Editing a minibinder against a bacterial cyclase

Target cyclase: MTVAFRVVTEIAAPVERVFALSLDIGAHERSMADTDERAVAGTTTGTIGLGESVTWRARHFGVVWSMTSRITAMEAPGRFVDEQVRGPFAQFRHEHRFEPSVVGTRMVDEIVFRAPLGPLGWLAERIALARYLPRLIAARNAALRDELERGDPPPRRGDGRRHDRDDRDDGQRAASSPSAS

Starting minibinder: QRPPRIGIKIEIIDPDGLFDDEEKRISNRIAELWNEIDANPDDPEYAAELDRQADEAIVELYRKHAAR

The predicted pose of the binder on its target:
Amino acid sequence: MTVAFRVVTEIAAPVERVFALSLDIGAHERSMADTDERAVAGTTTGTIGLGESVTWRARHFGVVWSMTSRITAMEAPGRFVDEQVRGPFAQFRHEHRFEPSVVGTRMVDEIVFRAPLGPLGWLAERIALARYLPRLIAARNAALRDELERGDPPPRRGDGRRHDRDDRDDGQRAASSPSAS
Amino acid sequence: QRPPRIGIKIEIIDPDGLFDDEEKRISNRIAELWNEIDANPDDPEYAAELDRQADEAIVELYRKHAAR
């Protein structure tokens, strides 16, 4: 039996930036910090590209799990797909879509998975996965959005704003040494 | 301590069109429960109750679907 869910996230950042960060291995690790997720094989740093694989190791339900995923489709900056090639699922496919929106980007995550055969593919496992994975992806998306909305650099302008900051901010910056600034 | 997931919408989907009308109603109810949890970030007791109801609805949905 197939389980599928969709998560839709509005992000105040340009599509190209959201797309790029979604392929950044370090950003994924930061967005999944609560599971202690780490890239341990394949593309373990930088940006993952079409046809590349990464092996993730993470803690779920108090147990360490590993999953190897491959990028099987990419249409930059609007879409990419990753699929499990080795791991705990019988099948796992994650489609990412990125569309312009009024706030910046509408990010759509569609996940389709099938639990493994045997006792762990039974009702209890389906409940755990069907409840857990959508919340896990939503939490990832919240962390990614927070990083994108907090960390976006201002547009490059060469205006007096940087000049004003270099001169002096408010009077509470007394801890800064003039020689070190 | 992260803020709740306001503005993040979750739904169970049926890509193969295999849900009957009752399964669709249950899946819509699950989505409503998740959205209500996200809309009430400062009420953990309410969120926990809605979480429990969502779990029961997920059980109901997939038990019914698997029996077909």
């Amino acid at each position: 039996m197939t389980v599928a869910f969709r998560v839709v996230t509005e992000i105040a950042a340009p599509v190209e930036r959201v797309f790029a960060l979604s392929l950044d291995i370090g950003a994924h690790e930061r967005s999944m910090a609560d599971t202690d997720e780490r890239a341990v094989a394949g593309t373990t740093t930088g940006t993952i590209g079409l046809g590349e694989s990464v092996t993730w190791r993470a803690r779920h339900f108090g147990v360490v799990w590993s999953m190897t995923s491959r990028i099987t489709a990419m249409e930059a900056p609007g879409r990419f797909v990753d699929e499990q090639v080795r791991g705990p699922f019988a099948q796992f496919r994650h489609e990412h879509r990125f569309e312009p929106s009024v706030v910046g980007t509408r990010m759509v995550d569609e996940i389709v998975f099938r639990a493994p055969l045997g006792p762990l593919g039974w009702l209890a496992e389906r409940i755990a996965l069907a409840r857990y994975l959508p919340r896990l992806i939503a939490a990832r998306n919240a962390a990614l959005r927070d990083e994108l909305e907090r960390g976006d650099p201002p547009p490059r302008r060469g205006d007096g704003r940087r000049h004003d900051r270099d001169d002096r901010d408010d009077g509470q910056r007394a801890a800064s040494s003039p020689s070190a600034s | 301590q992260r803020p709740p997931r306001i503005g993040i919408k979750i739904e169970i989907i049926d890509p193969d069109g295999l849900f009957d009308d009752e399964e669709k109603r249950i899946s819509n109810r699950i989505a409503e429960l998740w959205n209500e949890i996200d809309a009430n970030p400062d009420d953990p007791e309410y969120a926990a109750e809605l979480d429990r109801q969502a779990d029961e609805a997920i059980v109901e949905l997939y038990r019914k679907h698997a029996a077909r």

The site combines a target strand, running from V3 to E10, with a helical surface that includes L123, I127, R131, R135 and R145. The binder lays its own strand alongside the first and its second helix against the other. All structures and binding outcomes here come from a computer model, and none is measured. Each candidate edits the incumbent, the best design so far, and is compared with it.

What happens with D51->W/R63->W, both in the binder's second helix?

Prediction: The candidate ranks lower. D51 forms salt bridges with target R131 and R135, whereas W51 only rests against R135. W63 keeps the contact with target L123 and adds I127. The added nonpolar contact may not repay the lost charge pairing, but neither edit is tested alone.

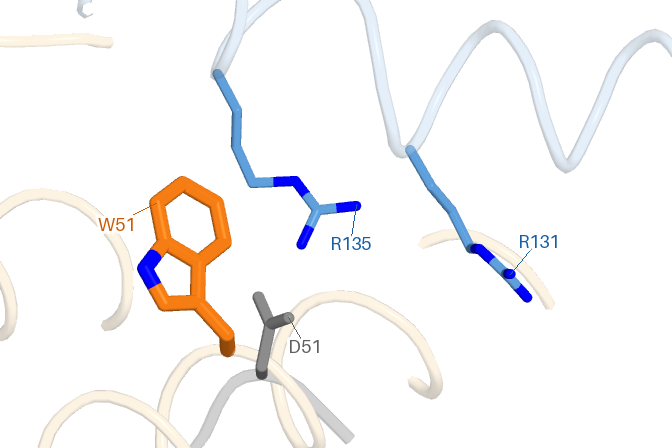
D51->W beside target R131 and R135, with the old side chain gray, the new one orange and target residues blue. Each close-up shows one of several predicted models, with close polar atoms joined by dashes; the text goes by what most predictions agree on, which may be fewer bonds.

How does D55->Y/I58->W, midway along that helix, fare?

Prediction: It falls below the incumbent. Both rings reach target I127, but Y55 cannot keep the aspartate's salt bridge to R131, and binder Y62 loses touch with target V3. Bulk here seems to rearrange the packing without improving it.

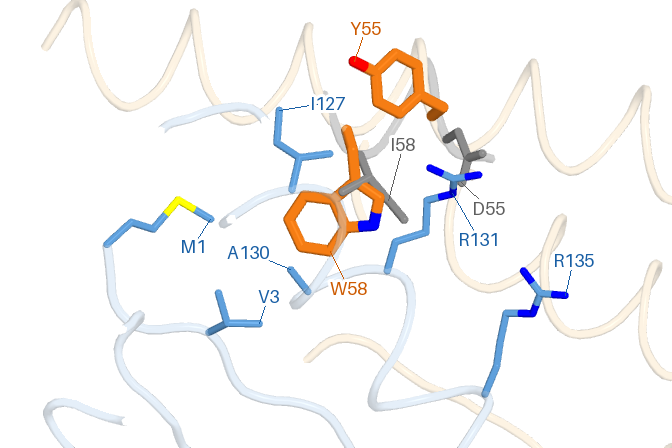
D55->Y/I58->W with target I127, A130, R131 and R135.

What about I10->W/Y62->M, in the strand and second helix?

Prediction: This pair ranks far lower, with no reliable placement on the target. In the incumbent, I10 touches target V7, P134 and A138, and Y62 covers M1, V3 and A130. Crowding at the first position or loss of the ring at the second could be responsible.

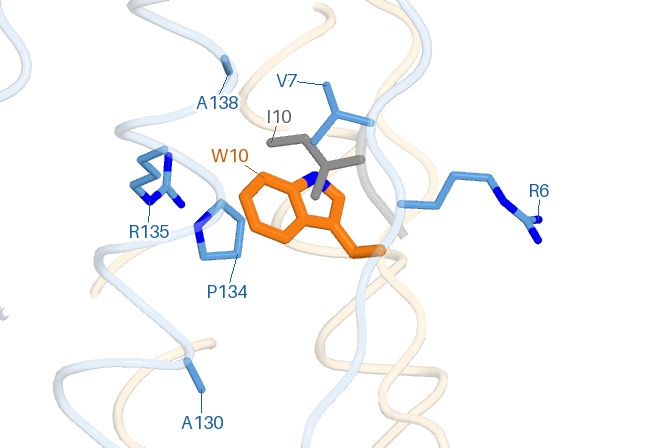
I10->W among target V7, P134 and A138.

Where does I8->R/A66->V place?

Prediction: It places lower. Strand residue I8 nestles among target T9, A138, N141, A142 and R145. Arginine gains a hydrogen bond to the A138 backbone but packs less widely and brings positive charge near R145, a plausible penalty. Near the binder's end, V66 merely trades glancing contacts with target M1 and R126 for W122. The pose shifts, and binder I6 loses its backbone hydrogen bond to R145.

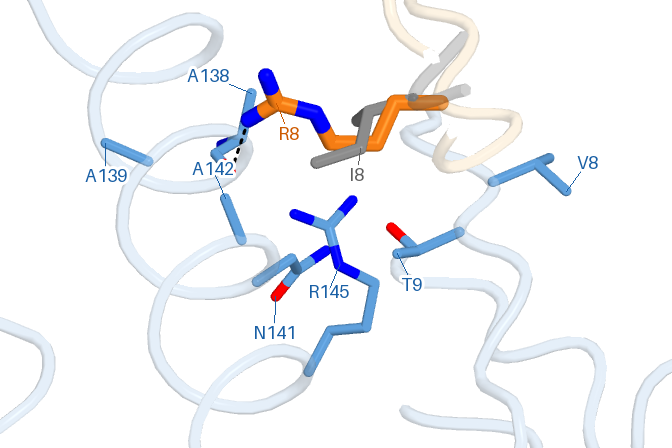
I8->R near target T9, A138, A142 and R145.

What does D51->P do alone?

Prediction: The ranking is essentially level, and the incumbent stays. Proline gives up the salt bridges to target R131 and R135, but binder D38 now pairs with R135, which may compensate. Losing D51's charge is therefore unlikely to explain the D51->W/R63->W result by itself.

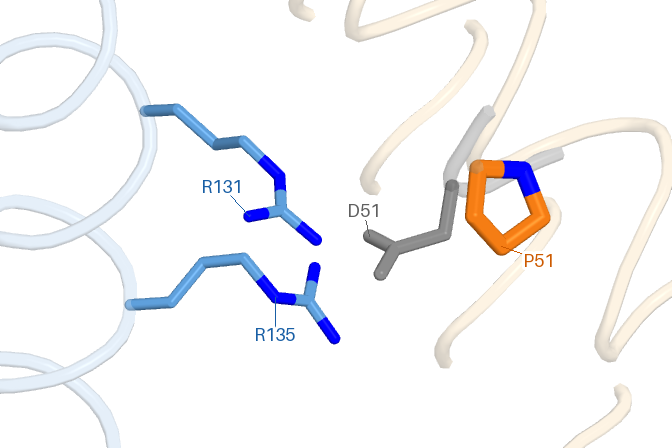
D51->P beside target R131 and R135.

How does R5->Y/I13->L, in the opening loop and strand, compare?

Prediction: It ranks higher and becomes the incumbent, so both edits carry forward. Y5 makes no lasting contact, but it removes a positive charge near target R135. L13 keeps isoleucine's backbone hydrogen bond to target A4 and its packing against A4, F5, R6 and E110. Less repulsion or a better fit could explain the gain, which comes even as binder I10 and W34 shed contacts.

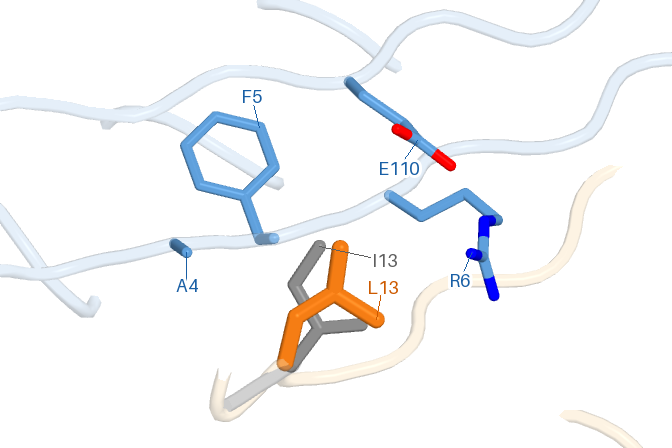
I13->L against target A4, F5, R6 and E110.

What follows from the neighboring strand edits I10->W/E11->L?

Prediction: The candidate ranks far lower, and the model cannot settle on a pose. The edits replace I10, which touches target P134, and remove E11's salt bridge to target R6. Both candidates containing W10 lose a dependable pose, which casts suspicion on it without isolating it.

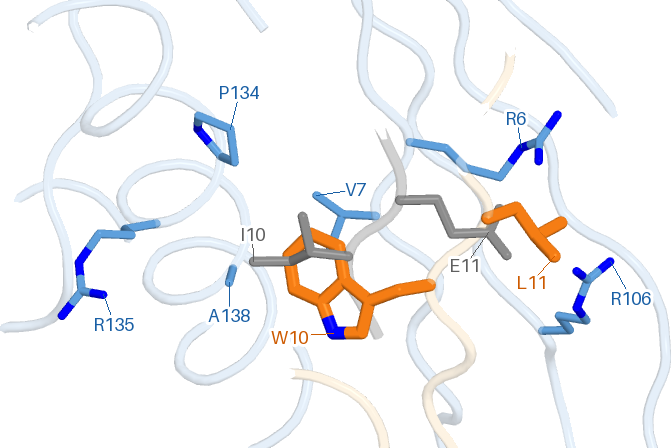
I10->W/E11->L laid onto the earlier design's pose, near target R6, V7 and P134.

What is the effect of Y62->F, which removes a hydroxyl from the second helix?

Prediction: The rank is far lower. Phenylalanine touches target M1, V3 and A130 just as tyrosine does, while binder E11 loses its packing on R6. The hydroxyl appears to matter, though the contacts do not show why.

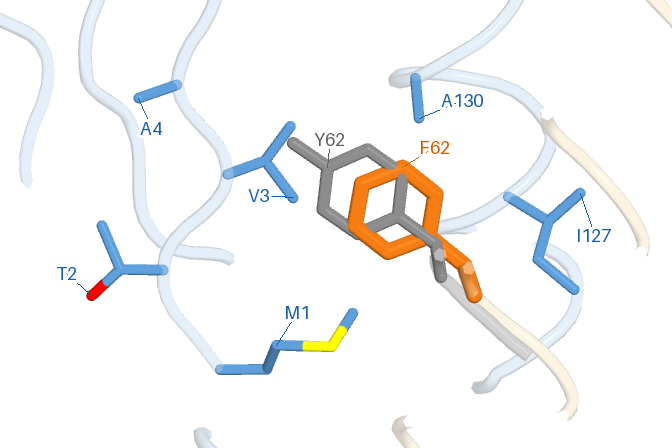
Y62->F beside target M1, V3 and A130.

How does L13->F do in the strand?

Prediction: It lands far below the incumbent. F13 keeps the backbone bond to target A4 and the packing on A4, F5 and R6, but loses E110. Binder V59 and R63 also lose target R131 and I127, suggesting that the ring disturbs how the helix sits.

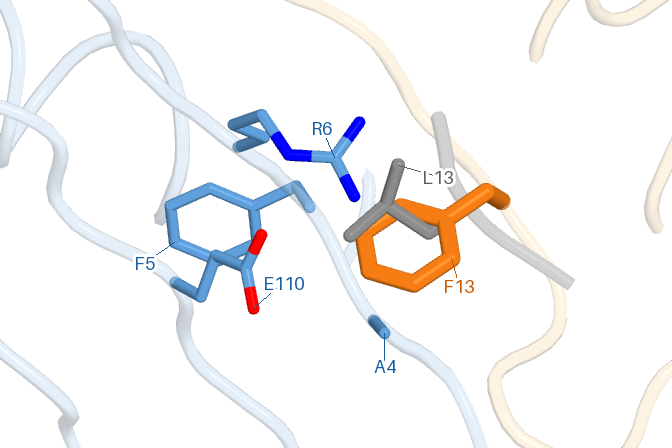
F13 from the L13->F edit, with target A4, F5, R6 and E110.

And L13->H, a smaller, polar ring?

Prediction: This too ranks far lower. Histidine adds a hydrogen bond to target R6, yet loses the same E110 packing and helix contacts as phenylalanine. Shape seems to count for more here than an extra polar bond.

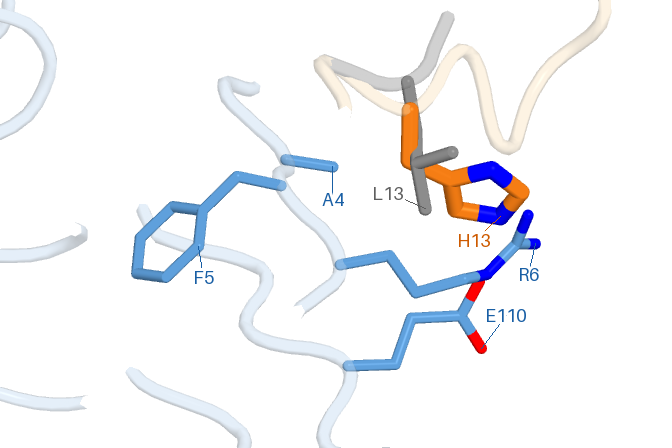
L13->H with target A4, F5, R6 and E110.

What does E11->V do to the strand?

Prediction: The design drops far lower. E11 holds target R6 through backbone bonding, packing and a salt bridge. V11 instead pairs with target A4 in a different pose. Although valine generally suits strands, the glutamate's charge probably helps keep these two aligned.

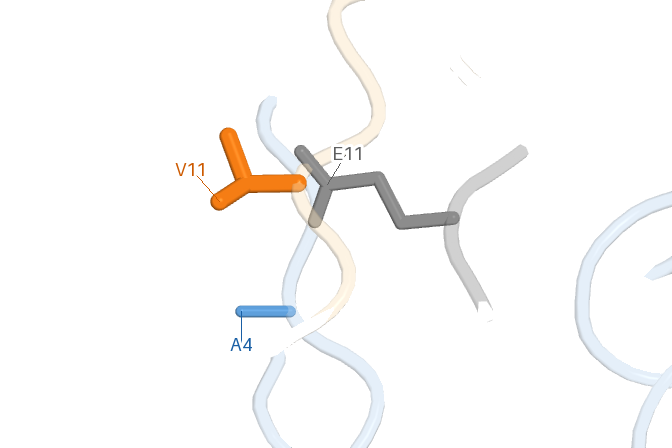
E11->V near target A4, with the old binder laid onto the new pose.

How does E11->A/L13->Y rank?

Prediction: Lower than the incumbent. A11 retains only the backbone bond to target R6. Y13 hydrogen-bonds to target E110 instead of packing against it, and the pose shifts. The decline is milder than with E11->V, so loss of the salt bridge may not be the whole story there.

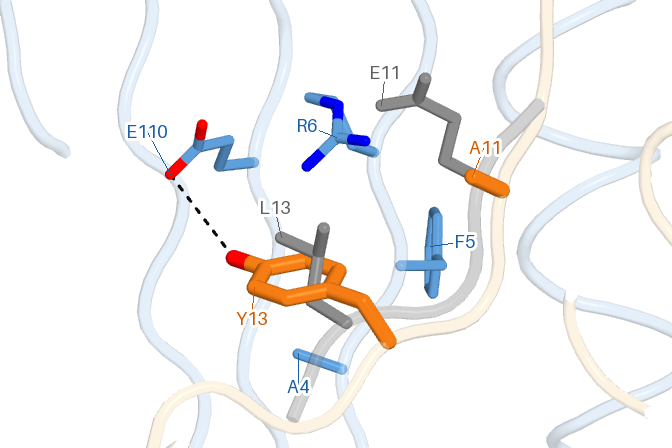
E11->A/L13->Y with target A4, F5, R6 and E110.

What happens with Y62->E?

Prediction: It ranks far lower. Glutamate keeps target M1 and reaches L123, but leaves V3 and A130, and nearby helix contacts also go. A charged side chain is probably a poor substitute on this nonpolar patch.

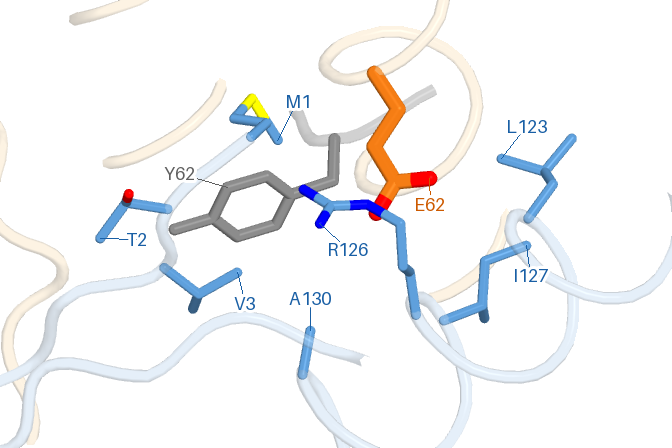
Y62->E among target M1, V3, L123 and A130.

How does W34->F, in the binder's first helix, fare?

Prediction: It ranks higher and is kept in the new incumbent. W34 has no persistent target contact by this stage, and F34 only grazes target R135. The contacts do not explain the gain; the smaller ring may fit better within the binder.

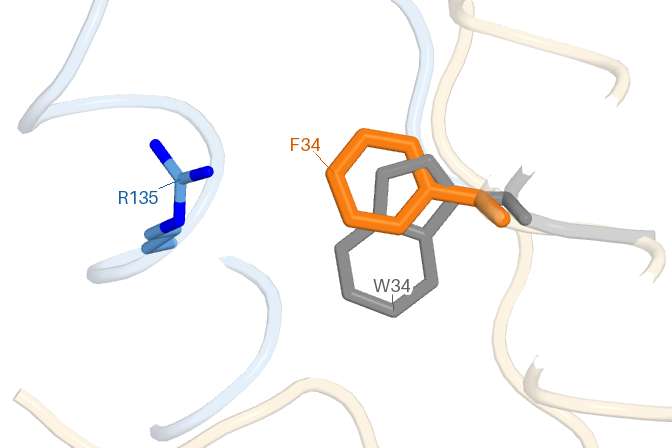
W34->F near target R135.

What comes of reversing a strand charge with K9->E?

Prediction: The candidate ranks far lower and has no trustworthy pose. K9's contact is a backbone hydrogen bond to target V8, which glutamate could also make. Charge may matter, perhaps through repulsion from nearby target E10, but that is conjecture.

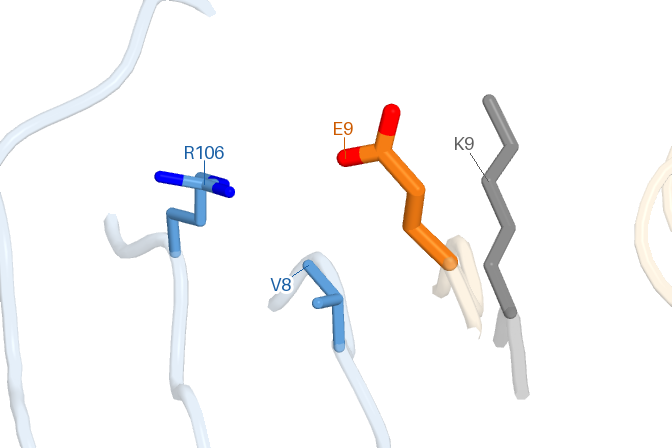
K9->E laid onto the earlier design's pose, near target V8 and R106.

The best design carries R5->Y/I13->L/W34->F and ranks far higher than the start. In its confidently predicted interface, Y5 rests on target A142.

Final minibinder: QRPPYIGIKIEILDPDGLFDDEEKRISNRIAELFNEIDANPDDPEYAAELDRQADEAIVELYRKHAAR

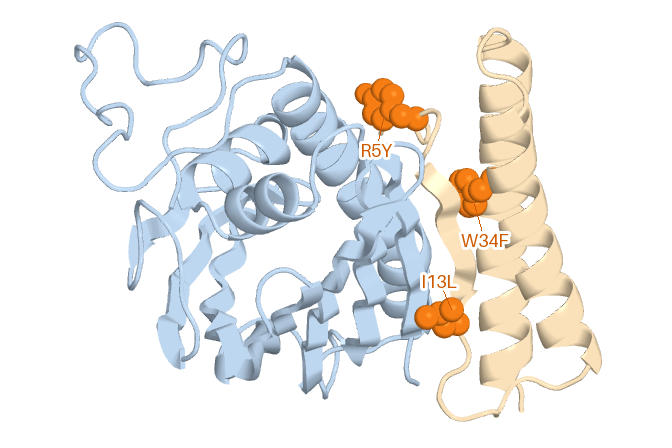
The final complex, target pale blue and binder pale orange, with side chains that differ from the start as orange spheres.

The predictions favor a binder strand whose backbone pairs with target A4, R6, V8 and E10. Along it, they favor aliphatic side chains at binder positions 8, 10 and 13, lysine at 9, and glutamate at 11 facing target R6. On the second helix, they favor tyrosine at 62 over target M1, V3 and A130. The best design also keeps I58 and V59 against the target helix and D55 paired with target R131 and R135, while D51 appears replaceable. Phenylalanine is preferred to tryptophan at 34.

The predictions argue against rings at 13, glutamate at 9, valine at 11, and phenylalanine or glutamate at 62. Less certainly, because these edits come in pairs, they discourage tryptophan at 10, added bulk along the second helix, and arginine at 5 or 8 near the target's own arginines.